The target is a pleckstrin homology domain-containing protein from bacteria of the Terrabacteria group, possibly just one domain of it. The site is mostly a face of beta strands, with some neighboring loop and helix, and it mixes acidic, small polar and hydrophobic side chains.

Target sequence: MAKFEADLTGNLDHFKKYLKNEILNGSVSASFEDEHEEEINGVRCCTMVYERYSYMGGNRVSLNVTILEYEGELRLTAITSGGSQAMFFKLNTFGEEAFLEKLEEAVKAYKCRHTRMISG

Starting minibinder, 72 residues: SEEEEIADAIDDLLLRSLRRSMRIVRRHLKKRGPGDPPLIHSLKRNLADLEELAEAARERKRERAARRAARQ

In silico complex, binder last:
Amino acid sequence: MAKFEADLTGNLDHFKKYLKNEILNGSVSASFEDEHEEEINGVRCCTMVYERYSYMGGNRVSLNVTILEYEGELRLTAITSGGSQAMFFKLNTFGEEAFLEKLEEAVKAYKCRHTRMISG
Amino acid sequence: SEEEEIADAIDDLLLRSLRRSMRIVRRHLKKRGPGDPPLIHSLKRNLADLEELAEAARERKRERAARRAARQ
Repeated sequence: MAKFEADLTGNLDHFKKYLKNEILNGSVSASFEDEHEEEINGVRCCTMVYERYSYMGGNRVSLNVTILEYEGELRLTAITSGGSQAMFFKLNTFGEEAFLEKLEEAVKAYKCRHTRMISG
Repeated sequence: SEEEEIADAIDDLLLRSLRRSMRIVRRHLKKRGPGDPPLIHSLKRNLADLEELAEAARERKRERAARRAARQ
């Protein structure tokens, strides 16, 4: 398993749409599996599940994205599974970590734009 | 307090999200036959890590509840 967490200021609906575009059509490149939203005590939560086929070993890499939002503050947790061949040998490229690296870059790009909006 | 209520809501929502993710991973495990050991072991490790994250959230909730009880 590989995990990435990020905290940022932003709107859940705006950030969710940005991430969906990056995952489906952009630098992450994965297919949609599931989405669900809930709210408790003014905290909104969006869960998205995506998958990407790994040509190395014929594996599927699953991406689970959880975004929590309260009063303009967001917490992202992204978790990957299924891309590692750790049972028989270790691969230095492609899989869980590579998938998350692209997502991390997309989130950094968003935060840079959002930070400029806050200071402006 | 409001801060404790929000923290509990966050952990409740995270638990619900993690359980949804675990259900999807278990579904993928069920679809795999015994003939794909690398995928099976990766999915089992992901399940174990998701369960660890869920337990951490439950522990945070228990710790907050214990602190509230101690303030009584």

Nothing here is measured in a lab: the structures are computer predictions, and so is every call on a mutation's effect.

The binder meets the site with two helices. Helix 1 runs from the target's V43 and Y70, past E38 and D34, to E51, while helix 2 lies against target M1, I79 and the stretch from S81 to S84. Each round mutates the template, meaning the best design so far, and is judged against it.

Round 1 is D49E, and its predicted effect is unfavorable for binding. D49, on binder helix 2, rests against target M1, and the glutamate does the same. The charge is unchanged and the side chain is just one carbon longer. Elsewhere, binder I24 loses contact with target D34, but the contacts offer no clear explanation for the drop.

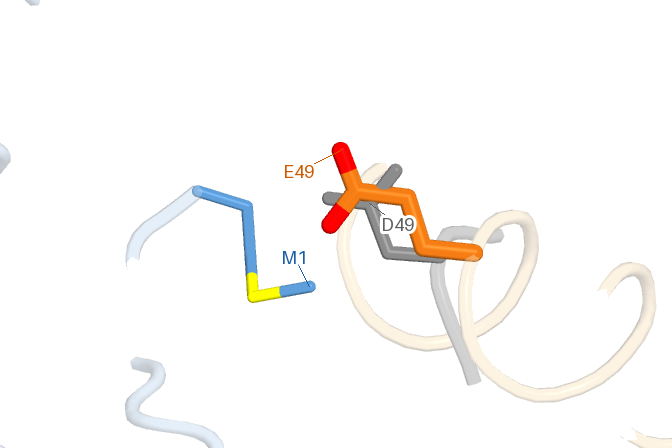
D49E beside target M1, with the old side chain in gray, the new one in orange and target residues in blue. Here and below, any dashes link polar atoms that lie close in one sampled model; the discussion ignores those that don't recur across predictions.

In comparison to the template, the binder carrying L13E in round 2 shows a large predicted loss of affinity. L13, on helix 1, nestles among target E38, E39, I40, V43, C45 and L68. With glutamate there, the binder cannot be placed with confidence. Burying a carboxylate among hydrophobic side chains is costly, and the neighboring acids would presumably repel it too.

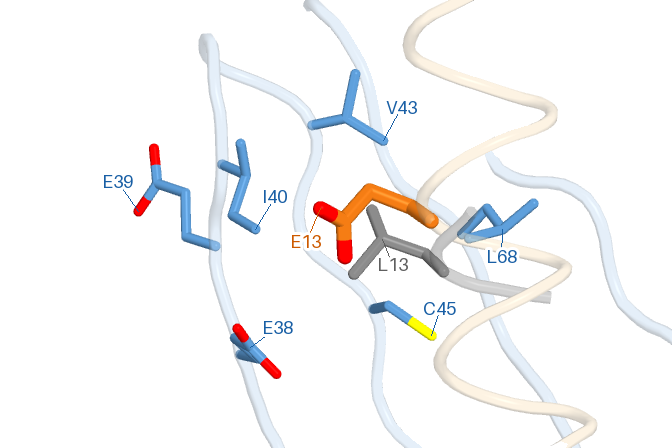
L13E among target E38, E39, I40, V43, C45 and L68.

The I6H variant of round 3 is predicted to lose much of its affinity. I6, near the start of helix 1, lies against target V43 and Y70, and the histidine version has no reliable docking position. A flat, polar imidazole is probably a poor substitute for a branched hydrocarbon on this greasy patch.

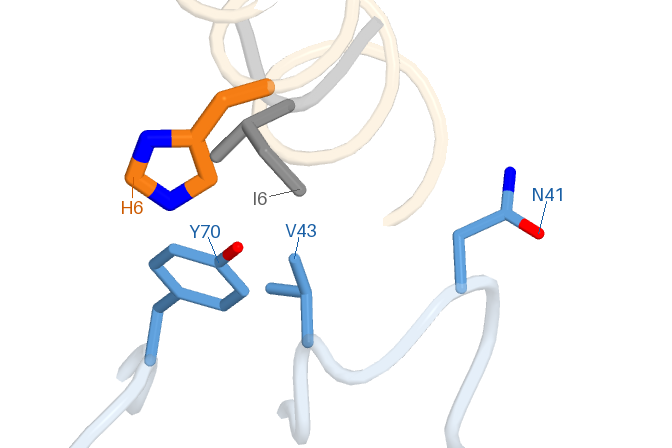
I6H near target N41, V43 and Y70.

Round 4 brings L18P, with a computed effect that is strongly unfavorable. Binder L18 only grazes target I79, yet the mutant yields no trustworthy complex. The likely trouble is the backbone: proline lacks the amide hydrogen a helix needs, and this one falls in the middle of helix 1.

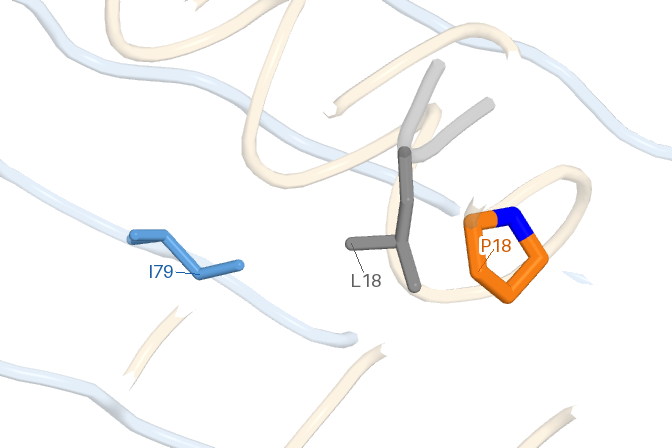
L18P near target I79, with the variant laid onto the earlier design's pose.

Against the template, the binder with R16H in round 5 shows a steep fall in predicted affinity. R16, on helix 1, leans on target E38 and forms a salt bridge with it. With histidine, the binding mode becomes uncertain. This side chain is shorter and mostly neutral, so the inference is that this template depends on the charge pair.

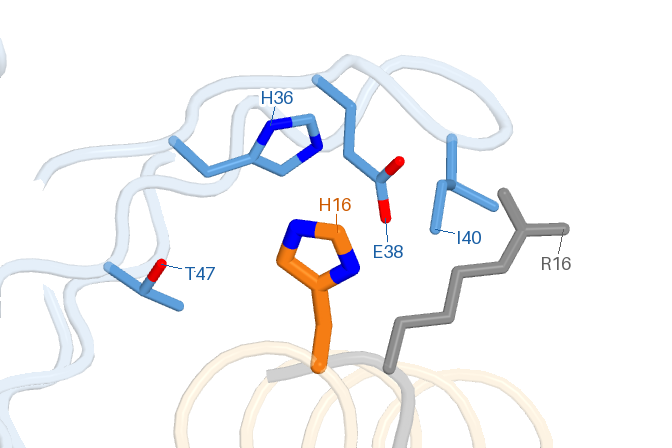
R16H with target H36, E38, I40 and T47.

In round 6, the I24V variant gains affinity in the prediction. I24, further along helix 1, touches target D34 and V49, whereas valine keeps V49 and trades D34 for E33. Binder R27 gains a salt bridge to target E33 and binder S17 a backbone-involving hydrogen bond to target N64, though binder S42 leaves target G82. Trimming one carbon may let the helix settle more comfortably on the strands. I24V joins the template.

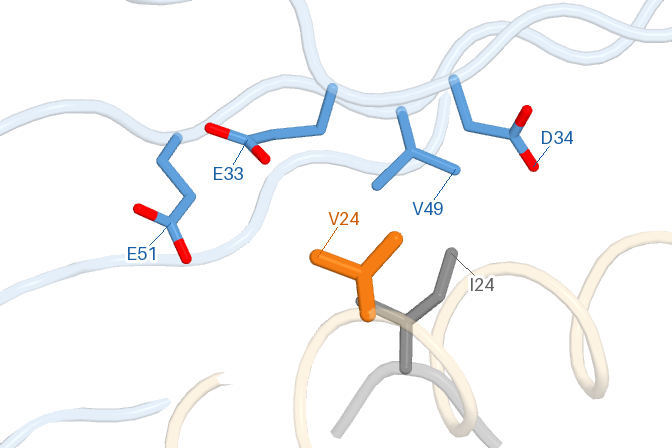
I24V with target E33, D34, V49 and E51.

Round 7 is L13V, and the predicted effect is very unfavorable for binding. In this template, binder L13 contacts target E38, I40, V43, C45 and L68, while valine leaves the complex without a dependable pose. Being hydrophobic is apparently not enough here. Valine is shorter and less comfortable in a helix, and it probably underfills the space.

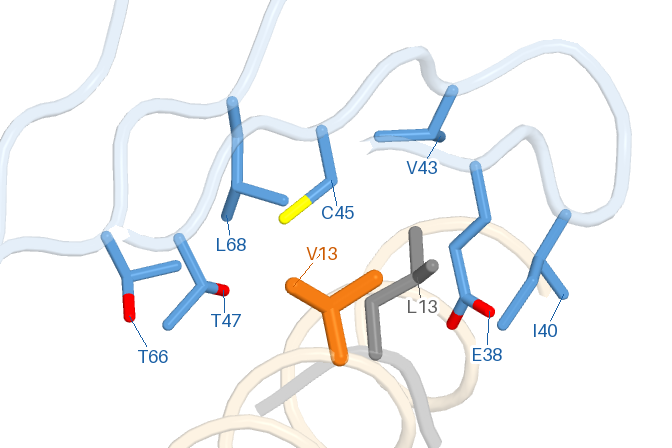
L13V among target E38, I40, V43, C45, T47, T66 and L68.

Compared with the template, the binder carrying L13P in round 8 shows a major loss of modelled affinity. Again no convincing docked arrangement emerges. Proline gives up leucine's reach toward target I40, V43 and L68, and likely distorts helix 1 as well. Glutamate, valine and proline all point to a need for leucine's size and nonpolar character.

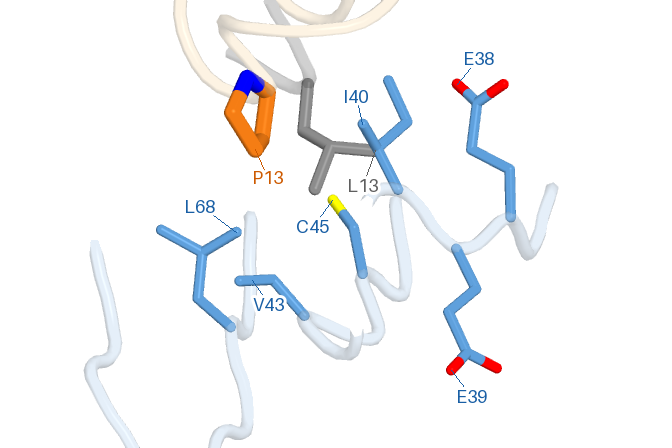
L13P, laid onto the earlier design's pose, with target E38, E39, I40, V43, C45 and L68.

The L43Y variant in round 9 is expected to gain affinity. Binder L43, on helix 2, has no consistent partner on the target. Tyrosine hydrogen bonds to target E51 and lies against R60, plausibly because its long ring carries a hydroxyl out to a polar surface that leucine cannot use. Binder H28 also picks up packing and a hydrogen bond with target E33, and binder R32 a salt bridge with E51, while binder E2 loses a hydrogen bond to target Y70. The template now holds I24V and L43Y.

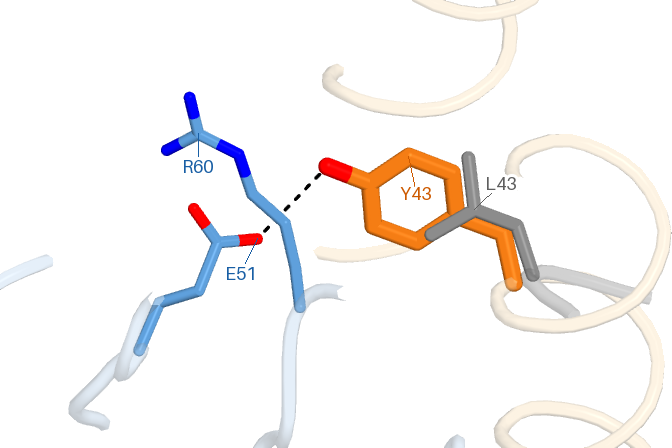
L43Y with target E51 and R60.

Round 10 is R20Y, computed to be strongly unfavorable for binding. R20, in the middle of helix 1, sits against target D34 and H36 and forms a salt bridge with D34. Tyrosine touches both and even hydrogen bonds to D34, but it has no charge, which is probably what matters. Binder S17 also loses its hydrogen bonding to target N64, and binder V24 its contact with target E33.

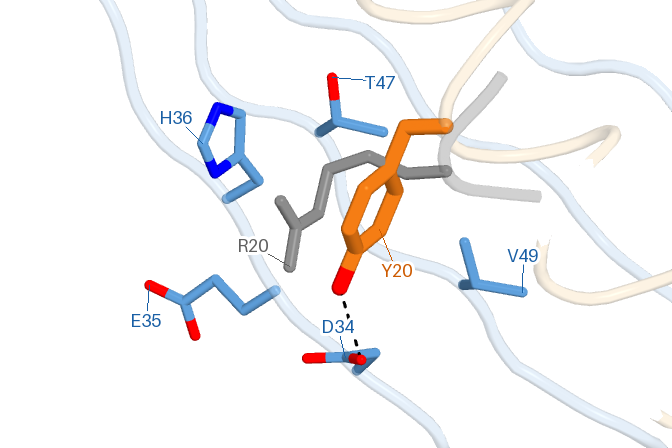
R20Y with target D34, E35, H36, T47 and V49.

Relative to the template, the binder carrying R45D in round 11 shows a large drop in predicted affinity. R45, on helix 2, reaches target Q85, whereas aspartate merely brushes S81. The mutation shortens the side chain and reverses its charge facing an acid-rich target. Either could hurt, and this round cannot separate them.

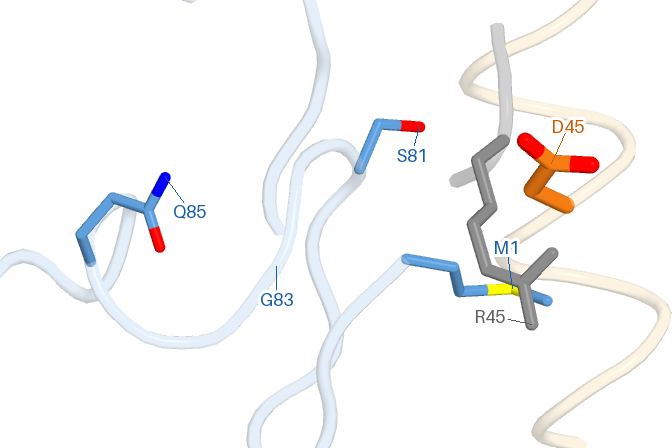
R45D with target M1, S81, G83 and Q85.

The N46H variant of round 12 loses affinity in the calculation. N46, on helix 2, hydrogen bonds to target S62 and rests on S81. Histidine spreads across target I79, T80 and S81 but drops the S62 bond, and binder S17 again loses its bonding to target N64. A compact amide seems to fit these small polar residues better than a ring, even one that touches more surface.

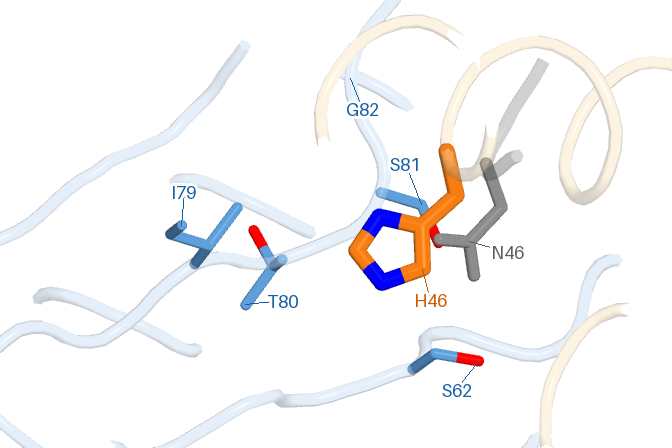
N46H with target S62, I79, T80, S81 and G82.

Round 13 is A9I, whose predicted effect on binding is heavily unfavorable. A9, on helix 1, touches target I40. Isoleucine adds N41 and V43, but the whole binder shifts. Binder L13 comes off target L68 and binder S17 off T47, and new hydrogen bonds from helix 2 to target G83 and N64 evidently do not compensate. The extra bulk probably wedges helix 1 out of its seat.

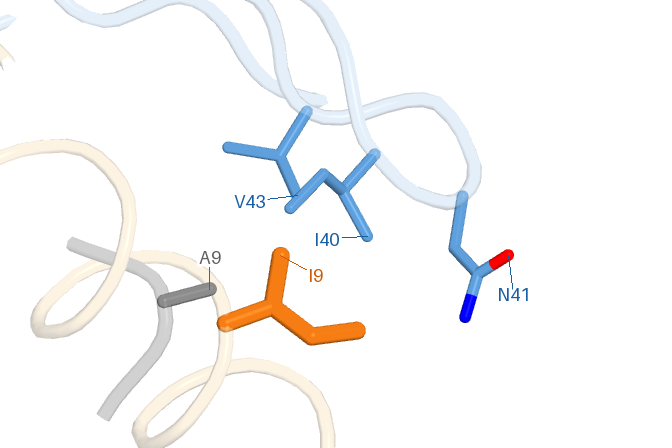
A9I with target I40, N41 and V43.

In comparison to the template, the binder with L18F in round 14 shows a predicted gain in affinity. Binder L18 skims target N64 and I79, and phenylalanine only skims T66, so direct contact does not explain the result. Elsewhere, binder L13 regains target E39, binder V24 reaches target D34 and binder R32 forms a salt bridge with target E33, while binder S17 and S21 lose hydrogen bonds to target N64. The ring may act indirectly by adjusting how helix 1 sits. L18F is kept, alongside I24V and L43Y.

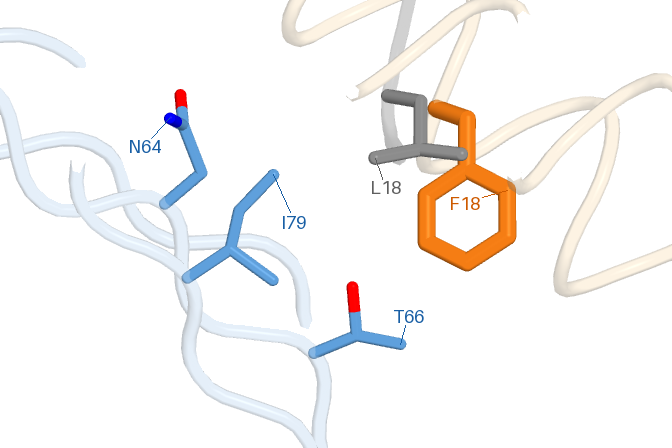
L18F with target N64, T66 and I79.

In round 15, the R20S variant is predicted to lose a great deal of affinity. Here binder R20 has its salt bridge to target D34 and both packs against and hydrogen bonds to H36. Serine is hardly in touch with H36, E38 or T47, and binder N46 loses its bond to target S62. Since neither a large neutral residue nor a small one substitutes, arginine's charge and reach together look important.

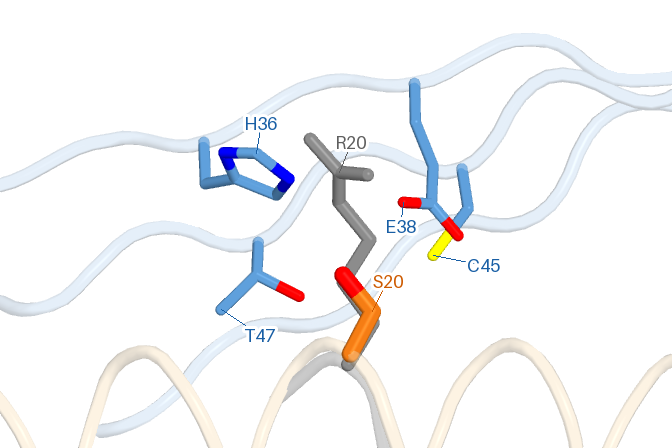
R20S with target H36, E38, C45 and T47, with the old binder laid onto the new pose.

Round 16 tries R16H on the current template, and the computed effect is roughly neutral for binding. Histidine stays against target E38, with a hydrogen bond replacing arginine's salt bridge. Binder L14 gains contact with target T66 and S17 recovers its bonding to target N64, while binder L13, S21 and V24 each lose some packing. The same mutation was very damaging in round 5, so the mutations added since may together make that salt bridge less critical. The template keeps R16.

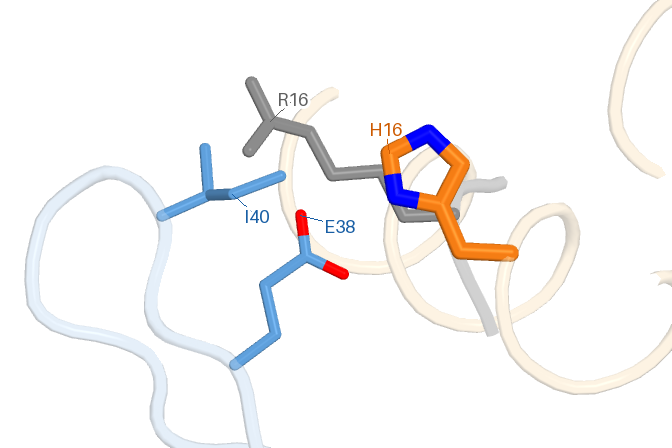
R16H with target E38 and I40.

Set against the template, the binder carrying D49I in round 17 shows a loss of predicted affinity. Binder D49 now hydrogen bonds to target S81 as well as touching M1. Isoleucine gives up both for contact with target I79, and binder H28 and R32 lose their polar links to target E33. With glutamate also unfavorable earlier, the position seems to prefer a short polar side chain.

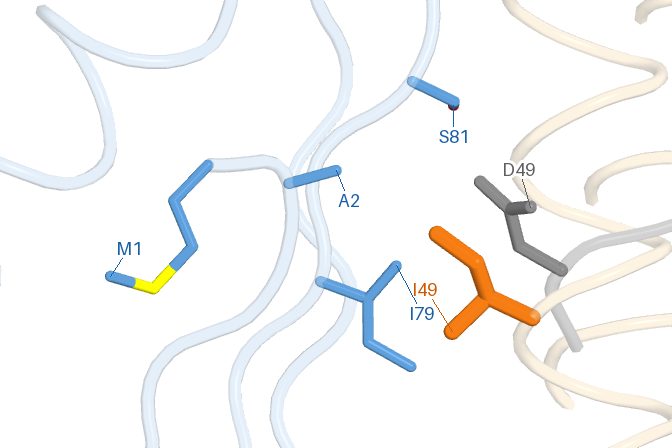
D49I with target M1, A2, I79 and S81.

The R16E variant in round 18 is expected to lose affinity. The salt bridge to target E38 disappears, and glutamate makes only glancing contact with H36 and E38. Binder L13, V24 and H28 lose some packing, although binder R27 gains a salt bridge to target E33. On this template, a neutral hydrogen-bonding residue is tolerated at position 16 but an acid is not, probably because E38 repels it.

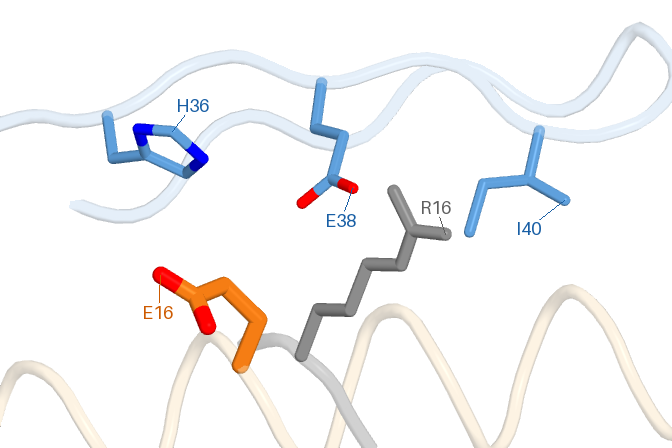
R16E with target H36, E38 and I40.

The best design overall is therefore the round 14 template, carrying I24V, L43Y and L18F. It is predicted to bind far better than the starting binder, and its interface is modelled with confidence.

Final sequence: SEEEEIADAIDDLLLRSFRRSMRVVRRHLKKRGPGDPPLIHSYKRNLADLEELAEAARERKRERAARRAARQ

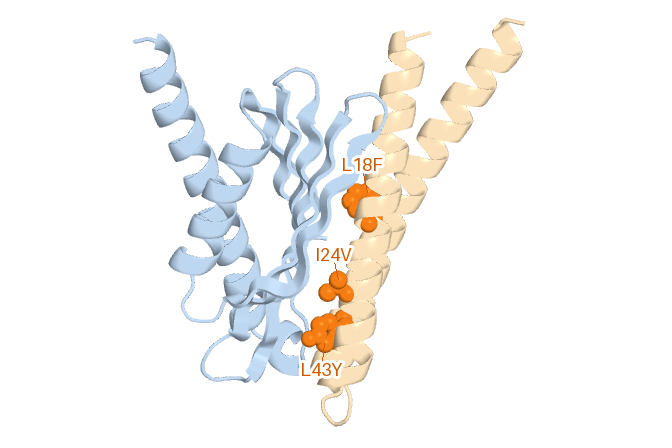
The final complex, with the target in pale blue, the binder in pale orange and the side chains changed by L18F, I24V and L43Y as orange spheres.

What the predictions favor on this target is a snug hydrophobic anchor followed by a run of complementary polar contacts. The anchor is binder I6 and L13, on the patch formed by target I40, V43, C45 and Y70, with a small alanine at binder position 9 that seems to let the helix sit close. Further along, valine at binder position 24 suits target V49, and phenylalanine is preferred at 18 despite little direct contact.

The target's acids call for positive charges or hydrogen bond donors. Binder R20 against target D34 and H36 is the clearest case, while target E38 is best served by arginine at binder position 16, or by histidine once the rest of the interface is improved. Binder Y43, H28 and R32 gather around target E51 and E33. On helix 2, the predictions also favor R45, which pairs with target E96 in the final model, and the short polar N46 and D49 near target S81.

The things to avoid are proline in helix 1, polar or undersized residues in the anchor, acids at binder positions 16 and 45, and extra bulk at 9, 46 or 49, even when it appears to add contact.